Designing a minibinder against a DinB family protein

Our target is a DinB family protein from Chloroflexota.

Target sequence: MGCGKEDAMPTEPQYFAQVIERIARDVIAQLQGLSDSTLNRPAPIPDANTLFALGTHTVGMGEFWVLALVGGRRIERDRSAEFRATGDGPAFIARFERWIADVHAVLDDLPAAALDQPANPPAEFRLTGNLGAQPLTGRDCLLHVVEHSATHLGQIQITVQLFAALDRGLVKPAGG

Starting binder sequence: HDEDDLEDLFTSDEGLAAALDIIRQYYGRGGPDDDFDQAIQINRLARKLFKYLIKTKNIDLLQILLSIMQKY

A model of the two together, with the target as the first chain:
């Protein structure tokens, strides 16, 4: 009798949880240890989001699409407030850690058939294009979170690169 | 020859325009994409293009790249 639990293939919901966690941990790796001033630093680009706002939106989007729409939790979300959010780094990282734990709590024991069930986000959160006009499933919600979390990781990564370039004098802020 | 095999694309005006168009199409699309690998590949391209534009001091294209990425 072996201990083969680590060798078992994940179920589809478990695989989504693993992918979502990997992306969230990559976000933590980008933001962990940055000062509060850096996390809330405005970039010299019109309408650019701060690192704190991008992270807050990433978690807020994930909580709504995974925990509420797939997991059935009651979550009130103010999307526009996410882009105005400010705060301290340690509390922010703790929120990402809670997000990861909650993803696993919803998905690890979820039957794969539950992903085929309808999920109908409110109109203000509907996706655009063809999927904005169609009923969505739980699987569509998880795919949205995976794709959008990865996209926001990219925005975070390039913002960190921009700040590093500004601090090294390789780029000048718009002064004229 | 180093780790950046995409820099051949950036050495011509046509290659730069193509790279920006690929990134613009991704960030300007109107709906979800079930291709997680595409998101990762686009972000890698954008980060490599960023490094190239810094190295070559092309601030105008850098501003365009960053503006494209804020629209999503």
């Amino acid at each position: 009798m072996g201990c083969g639990k680590e060798d078992a293939m994940p179920t589809e919901p478990q695989y989504f949880a693993q992918v979502i966690e990997r992306i969230a941990r990559d976000v933590i790796a980008q933001l962990q240890g940055l000062s509060d001033s850096t996390l809330n630093r405005p970039a010299p680009i019109p309408d650019a989001n701060t690192l704190f706002a991008l992270g807050t939106h990433t978690v807020g989007m994930g909580e709504f699409w995974v925990l509420a729409l797939v997991g059935g939790r009651r979550i009130e979300r103010d999307r526009s407030a996410e882009f105005r959010a400010t705060g301290d780094g340690p509390a922010f990282i703790a929120r990402f850690e809670r997000w990861i734990a909650d993803v696993h709590a919803v998905l690890d024991d979820l039957p794969a058939a539950a992903l085929d069930q309808p999920a109908n986000p409110p109109a203000e959160f509907r996706l655009t294009g063809n999927l904005g006009a169609q009923p969505l499933t739980g699987r569509d919600c998880l795919l949205h979170v995976v794709e959008h979390s990865a996209t926001h990781l990219g925005q975070i990564q390039i913002t960190v690169q921009l700040f590093a370039a500004l601090d090294r004098g390789l780029v000048k802020p718009a002064g004229g | 020859h180093d780790e950046d095999d995409l820099e051949d694309l950036f050495t011509s005006d046509e290659g730069l325009a193509a790279a920006l168009d690929i990134i613009r199409q991704y960030y300007g699309r109107g709906g979800p994409d079930d291709d997680f690998d595409q998101a990762i590949q686009i972000n890698r391209l954008a980060r490599k293009l960023f490094k190239y534009l810094i190295k070559t001091k092309n601030i105008d294209l850098l501003q365009i790249l960053l503006s494209i990425m804020q629209k999503y």

Every structure and every effect on binding we discuss is a computed prediction, not a measurement.

We begin with L62G, in the binder's fourth helix, where Leu62 only grazes the target's Val171. This substitution is worth a look, because it is predicted to impair binding. The model finds no reliable placement for the variant, and we keep the starting design. Glycine tends to destabilize helices, so the cost may lie in the binder's own fold.

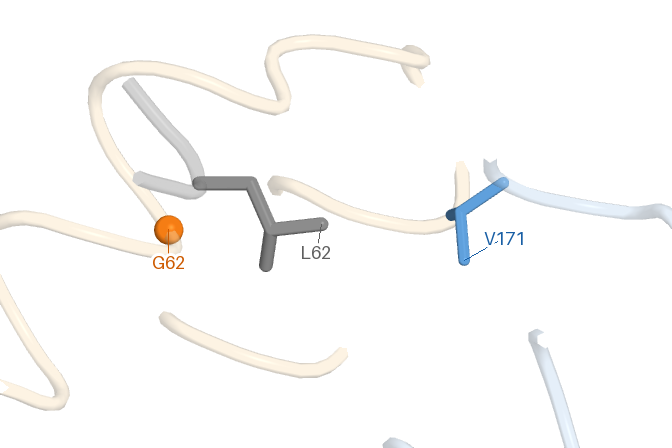
L62G beside the target's Val171, with the old side chain in gray, the new one in orange and target residues in blue. Dashes in these pictures mark polar contacts in a single prediction; some don't hold up in repeat predictions, and the text doesn't count them.

In the same helix, S67F replaces a serine that brushes the target's Ile45. Predicted affinity following this substitution turns out lower, and the candidate has no dependable bound structure. Perhaps a phenyl ring is too bulky here, though we have no contacts to confirm that.

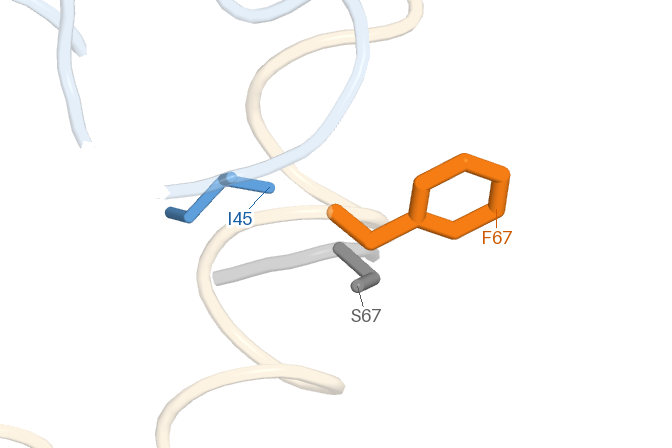
S67F near the target's Ile45.

Next is N43E, in the third helix. The binder's Asn43 hydrogen-bonds to the backbone of the target's Ala150 and rests against Gly154. According to the structural model, N43E decreases binding, leaving the docking uncertain. An asparagine amide can donate a hydrogen bond to a backbone carbonyl, whereas glutamate normally cannot, and it probably brings an unwelcome charge into a tight space.

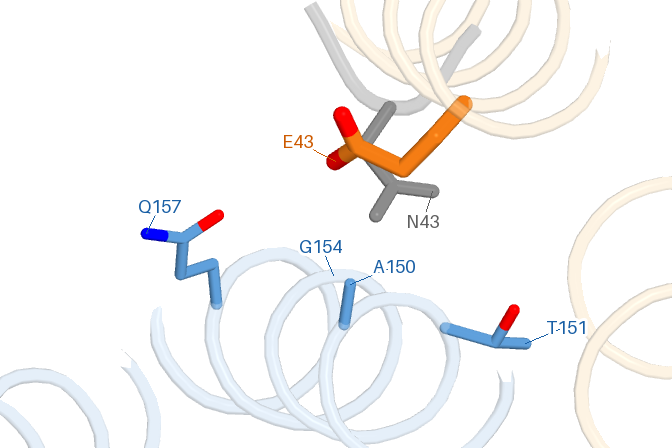
N43E with the target's Ala150, Thr151, Gly154 and Gln157.

Now we pair R29L with Q63D. The binder's Arg29, in a loop, is marginally in contact with the target's Glu147, while Gln63, in the fourth helix, has no consistent partner. Relative to the running best, still the starting design, the pair weakens the predicted association, and no convincing complex emerges. Losing a positive charge near Glu147 could matter, as could aspartate's poor fit to helices, but we cannot separate the two.

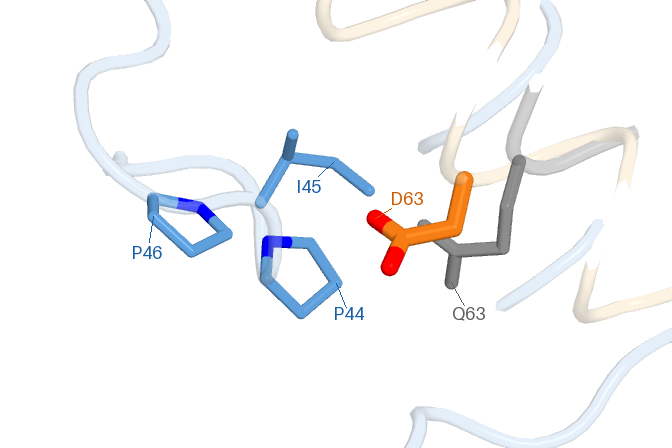
Q63D near the target's Pro44, Ile45 and Pro46.

Q70L sits at the end of the fourth helix, where Gln70 lies against the target's Ala48 and hydrogen-bonds to the backbone of Asn49. Carrying Q70L, the modelled complex appears far more stable, and this becomes the running best. Leucine nestles against the target's Ile45, Gln155 and Ile158, while the binder's Tyr26 loses its hydrogen bond to Glu147. Covering the two isoleucines plausibly helps in this design, though that need not make leucine essential.

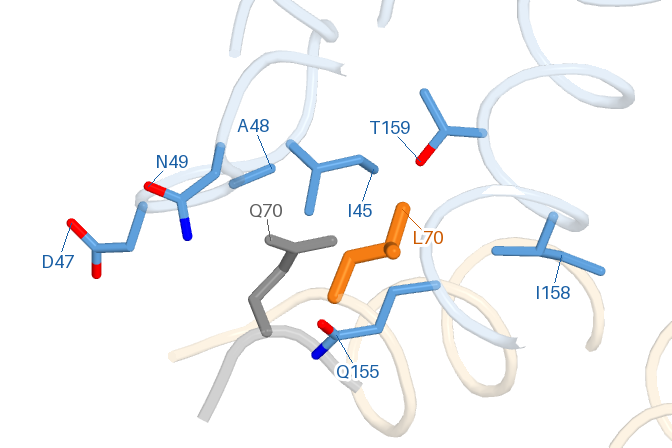
Q70L among the target's Ile45, Ala48, Asn49, Gln155 and Ile158.

One residue along, K71T changes a loop lysine that skims the target's Pro46. Set against the running best, the prediction comes out about equal, so we keep lysine. Threonine makes only glancing contact with the target's Ile45 and Pro46, suggesting that little depends on this side chain.

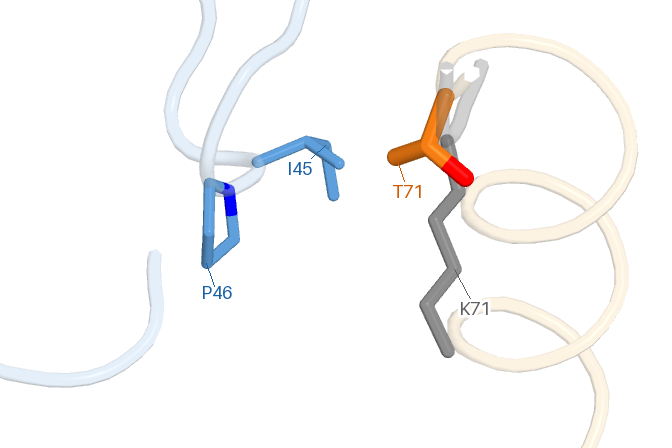
K71T beside the target's Ile45 and Pro46.

Consider D34G with I59F. The binder's loop residue Asp34 leans on the target's Leu143, and Ile59, in the fourth helix, just reaches Val171. The pair is worth a look, because it improves predicted binding, and both substitutions go forward. Gly34 only brushes the target's Leu143 and Glu147, while Phe59 settles onto Val171. The ring may supply better nonpolar contact, and removing aspartate may ease repulsion from Glu147; either could account for the gain.

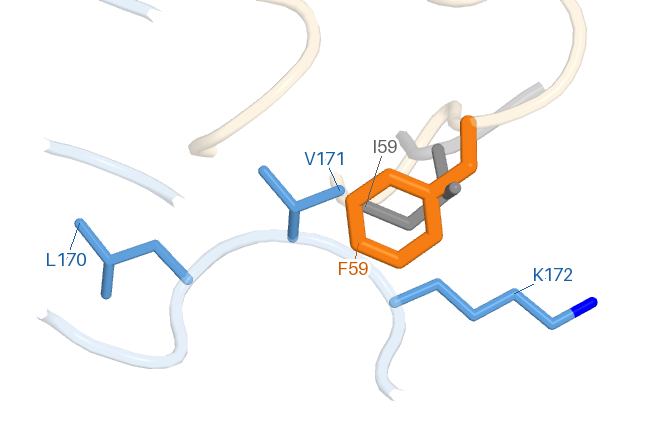
I59F with the target's Leu170, Val171 and Lys172.

Then come G34Y and A46W. Gly34 has those light contacts with the target's Leu143 and Glu147, and Ala46, in the third helix, grazes Ile158. Computed affinity following the two substitutions turns out much lower, with no trustworthy bound arrangement, and we discard them. Both put large rings where there was little or no side chain, so crowding at either site is a reasonable guess.

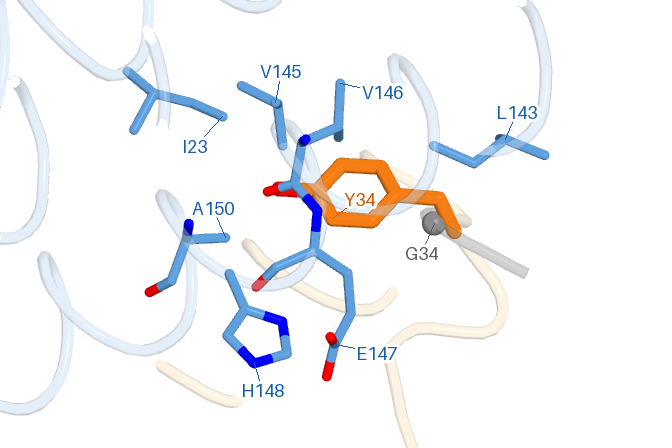
G34Y, laid onto the earlier design's pose, near the target's Ile23, Leu143, Val146 and Glu147.

I54V shortens a third-helix residue that sits against the target's Leu170 and Val171. According to the structural model, it increases binding, and we adopt it. Valine keeps both partners. Elsewhere, the binder's Pro32 picks up contact with the target's Leu131, and Tyr72 with His152. The local contacts do not explain the gain, although a smaller side chain might let the binder seat itself differently.

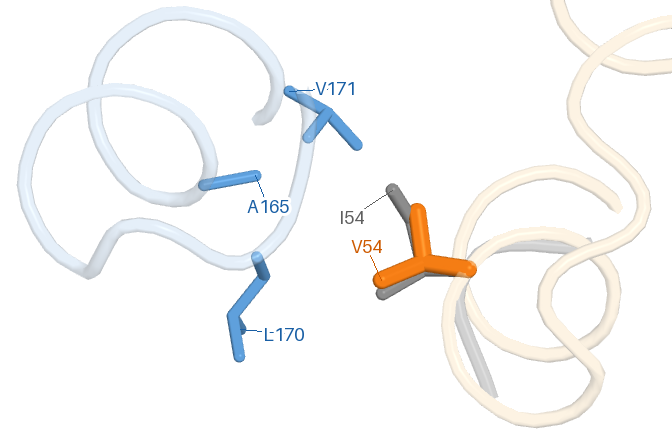
I54V with the target's Ala165, Leu170 and Val171.

L70Q restores the original glutamine in place of the leucine touching the target's Ile45, Gln155 and Ile158. Relative to the running best, the predicted association is essentially unaltered, so leucine stays. Gln70 returns to the target's Ala48, the binder's Tyr26 regains its bond to Glu147, and Phe36 and Ala39 meet Ala150. These contacts may compensate, and leucine's earlier advantage seems to depend on the rest of the design.

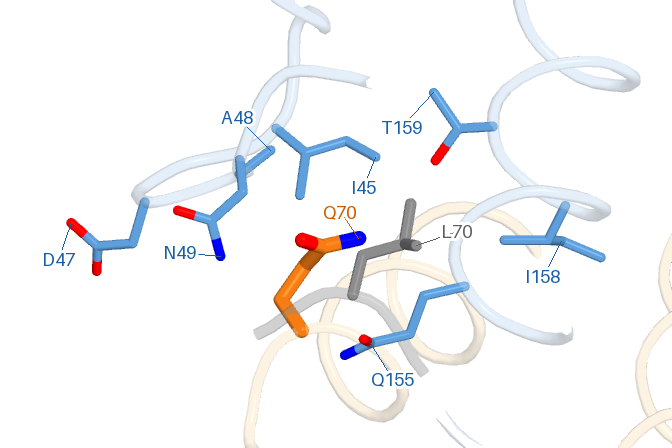
L70Q among the target's Ile45, Ala48, Asn49, Gln155 and Ile158.

F36H and V54P alter opposite ends of the third helix. Phe36 contacts the target's Val19, Arg22 and Ile23, and Val54 contacts Leu170 and Val171. Carrying both, the predicted complex appears far less stable than the running best and cannot be placed with confidence. We drop them. Histidine brings polarity to a largely oily patch, and proline disrupts helical hydrogen bonding, so either could be responsible.

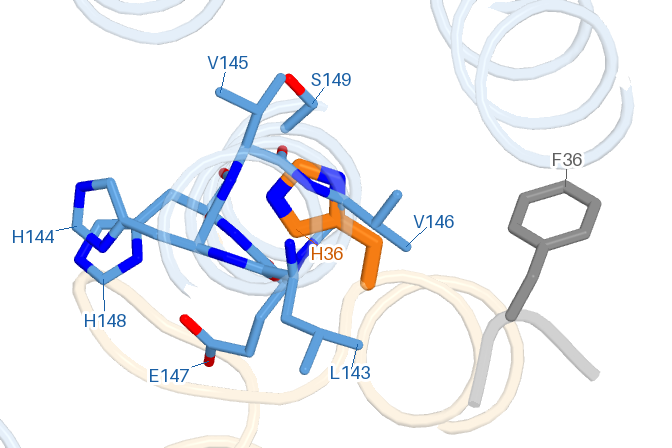
F36H, laid onto the earlier design's pose, near the target's Leu143, Val146 and Glu147.

Now take F36L with K51D. Phe36 again starts against the target's Val19, Arg22 and Ile23, while Lys51, in the same helix, scarcely reaches Gln161. The computed comparison comes out better, and the pair joins the running best. Leu36 fits against the target's Ile23 and Val146, and Asp51 hydrogen-bonds to Gln161. The binder's Tyr27 gains contact with Gln155, while Pro32 leaves Leu131 and Arg47 stops packing against Gln161. A compact nonpolar fit and a new hydrogen bond are both plausible contributors.

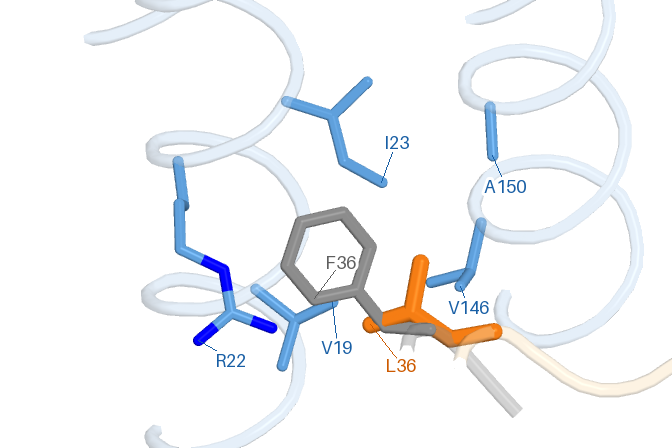
F36L with the target's Val19, Arg22, Ile23, Val146 and Ala150.

Staying in that helix, we combine A39V and R47Q. Ala39 brushes the target's Ala150. Arg47 lies along Gln157 and hydrogen-bonds to it, while its backbone bonds to Gln161. This candidate is worth a look, because it hardly moves predicted binding, and we leave it aside. Val39 now presses on Ala150, and the binder's Tyr26 gains a bond to Glu147's backbone. Gln47 touches both target glutamines and keeps the backbone bond, but loses the bond to Gln157. Gains and losses may cancel.

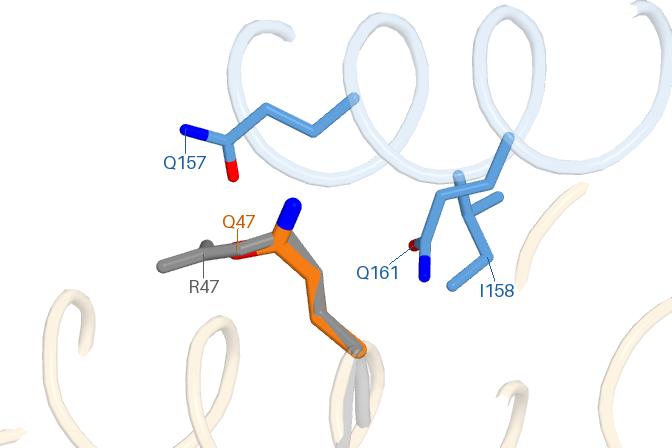
R47Q with the target's Gln157, Ile158 and Gln161.

Y27S and L66S introduce serines in the second and fourth helices. Tyr27 hydrogen-bonds to the backbone of the target's Thr151 and rests on Thr151 and Gln155; Leu66 contacts Ile45 and Leu162. Predicted affinity following these substitutions turns out lower, and neither is kept. Ser27 has no lasting partner, and Ser66 retains only Ile45. The binder's Tyr26 also stops packing against Thr151, and Arg47 shifts from Gln157 toward Gln161. Serine is probably too small and polar for at least one of these sites.

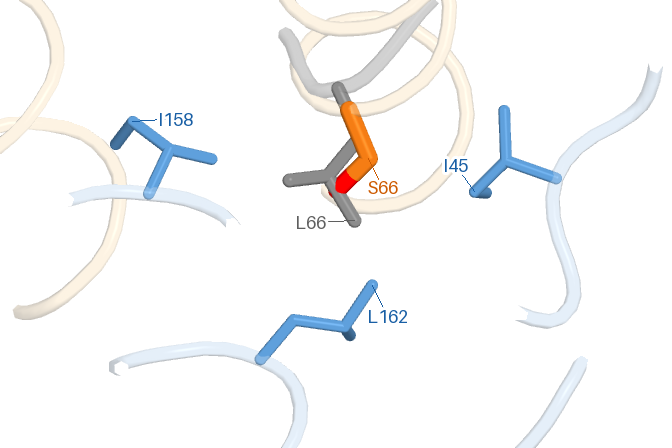
L66S with the target's Ile45, Ile158 and Leu162.

Next, R47Q is paired with Y72F. Arg47 has its contacts with the target's Gln157 and Gln161, and the terminal Tyr72 hydrogen-bonds to His57 while lying against Phe83 and His152. According to the structural model, binding is about unaffected, and the running best stands. Gln47 behaves as before. Phe72 gives up the His57 bond but adds the target's Asn49, Leu54 and Gln155 to its partners. Meanwhile the binder's Leu36 reaches Val19, Tyr26 leaves Thr151, and Tyr27 leaves Gln155. Broader packing may offset the lost hydrogen bonds.

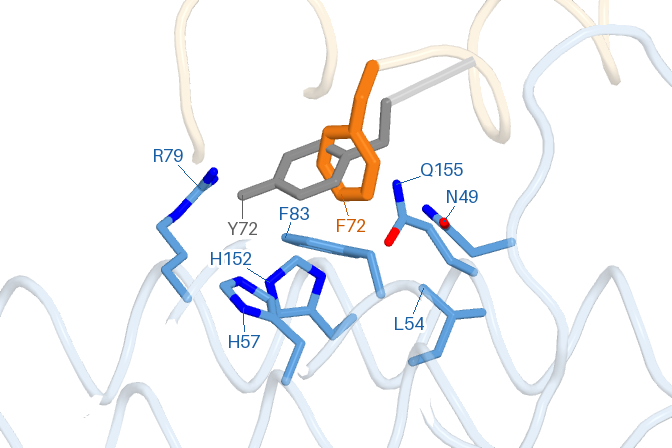
Y72F with the target's Asn49, Leu54, His57, Phe83, His152 and Gln155.

We turn to Y26H and G30H. Tyr26, in the second helix, hydrogen-bonds to the target's Glu147 and Thr151 and rests on the latter; the loop residue Gly30 has no regular contact. Relative to the running best, the modelled association is about the same, so neither is adopted. His26 keeps only the Thr151 bond, and His30 grazes the target's Asn130. The binder's Tyr27 and Arg47 each lose a hydrogen bond, while Ala46, Arg47 and Lys71 gain packing. This polar network seems able to rearrange at little cost.

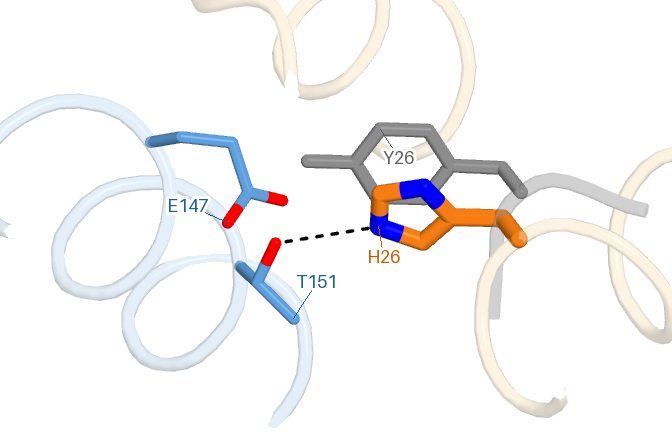
Y26H with the target's Glu147 and Thr151.

The best design overall is therefore the one completed by F36L and K51D, which also carries D34G, I54V, I59F and Q70L. It is predicted to bind far better than the start, with a confidently modelled interface.

Final binder sequence: HDEDDLEDLFTSDEGLAAALDIIRQYYGRGGPDGDLDQAIQINRLARKLFDYLVKTKNFDLLQILLSIMLKY

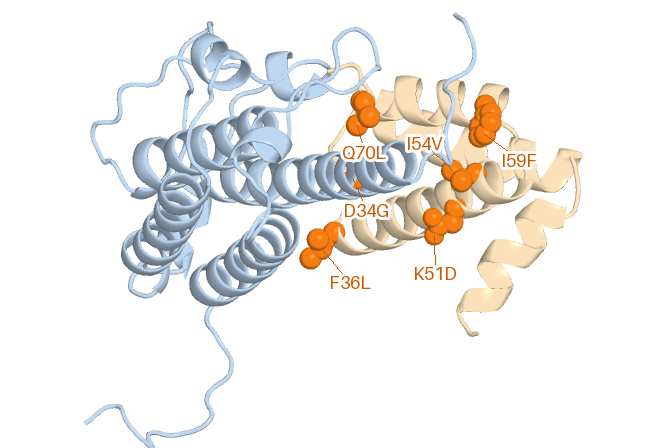
The whole final complex, with the target in pale blue, the binder in pale orange and side chains that differ from the start as orange spheres.

So what does this target want? The predictions favor nonpolar side chains on its oily patches: the binder's Leu36 on Ile23 and Val146, Phe50 on Ile158 and Leu162, and Val54, Phe59 and Leu62 around Val171. The binder's Leu66, Met69 and Leu70 together cover Ile45, Ile158 and Leu162, although glutamine can serve at position 70 in a later design. Phe50 and Met69 are never varied, so their case rests on contacts alone.

Around those patches, the predictions favor well-placed polar partners: the binder's Asn43 for the backbone of Ala150, Asp51 for Gln161, Tyr26 and Tyr27 at Thr151, and Arg29 in a salt bridge with Glu147. Either tyrosine or phenylalanine at position 72 can lie against the target's Phe83 and His152, and positions 26, 47 and 71 also tolerate the alternatives tried.

The predictions argue against glycine at binder position 62, phenylalanine at 67 and glutamate at 43. With less certainty, since these come in pairs, they also advise avoiding large rings at 34 and 46, serines at 27 and 66, histidine at 36 with proline at 54, and leucine at 29 with aspartate at 63.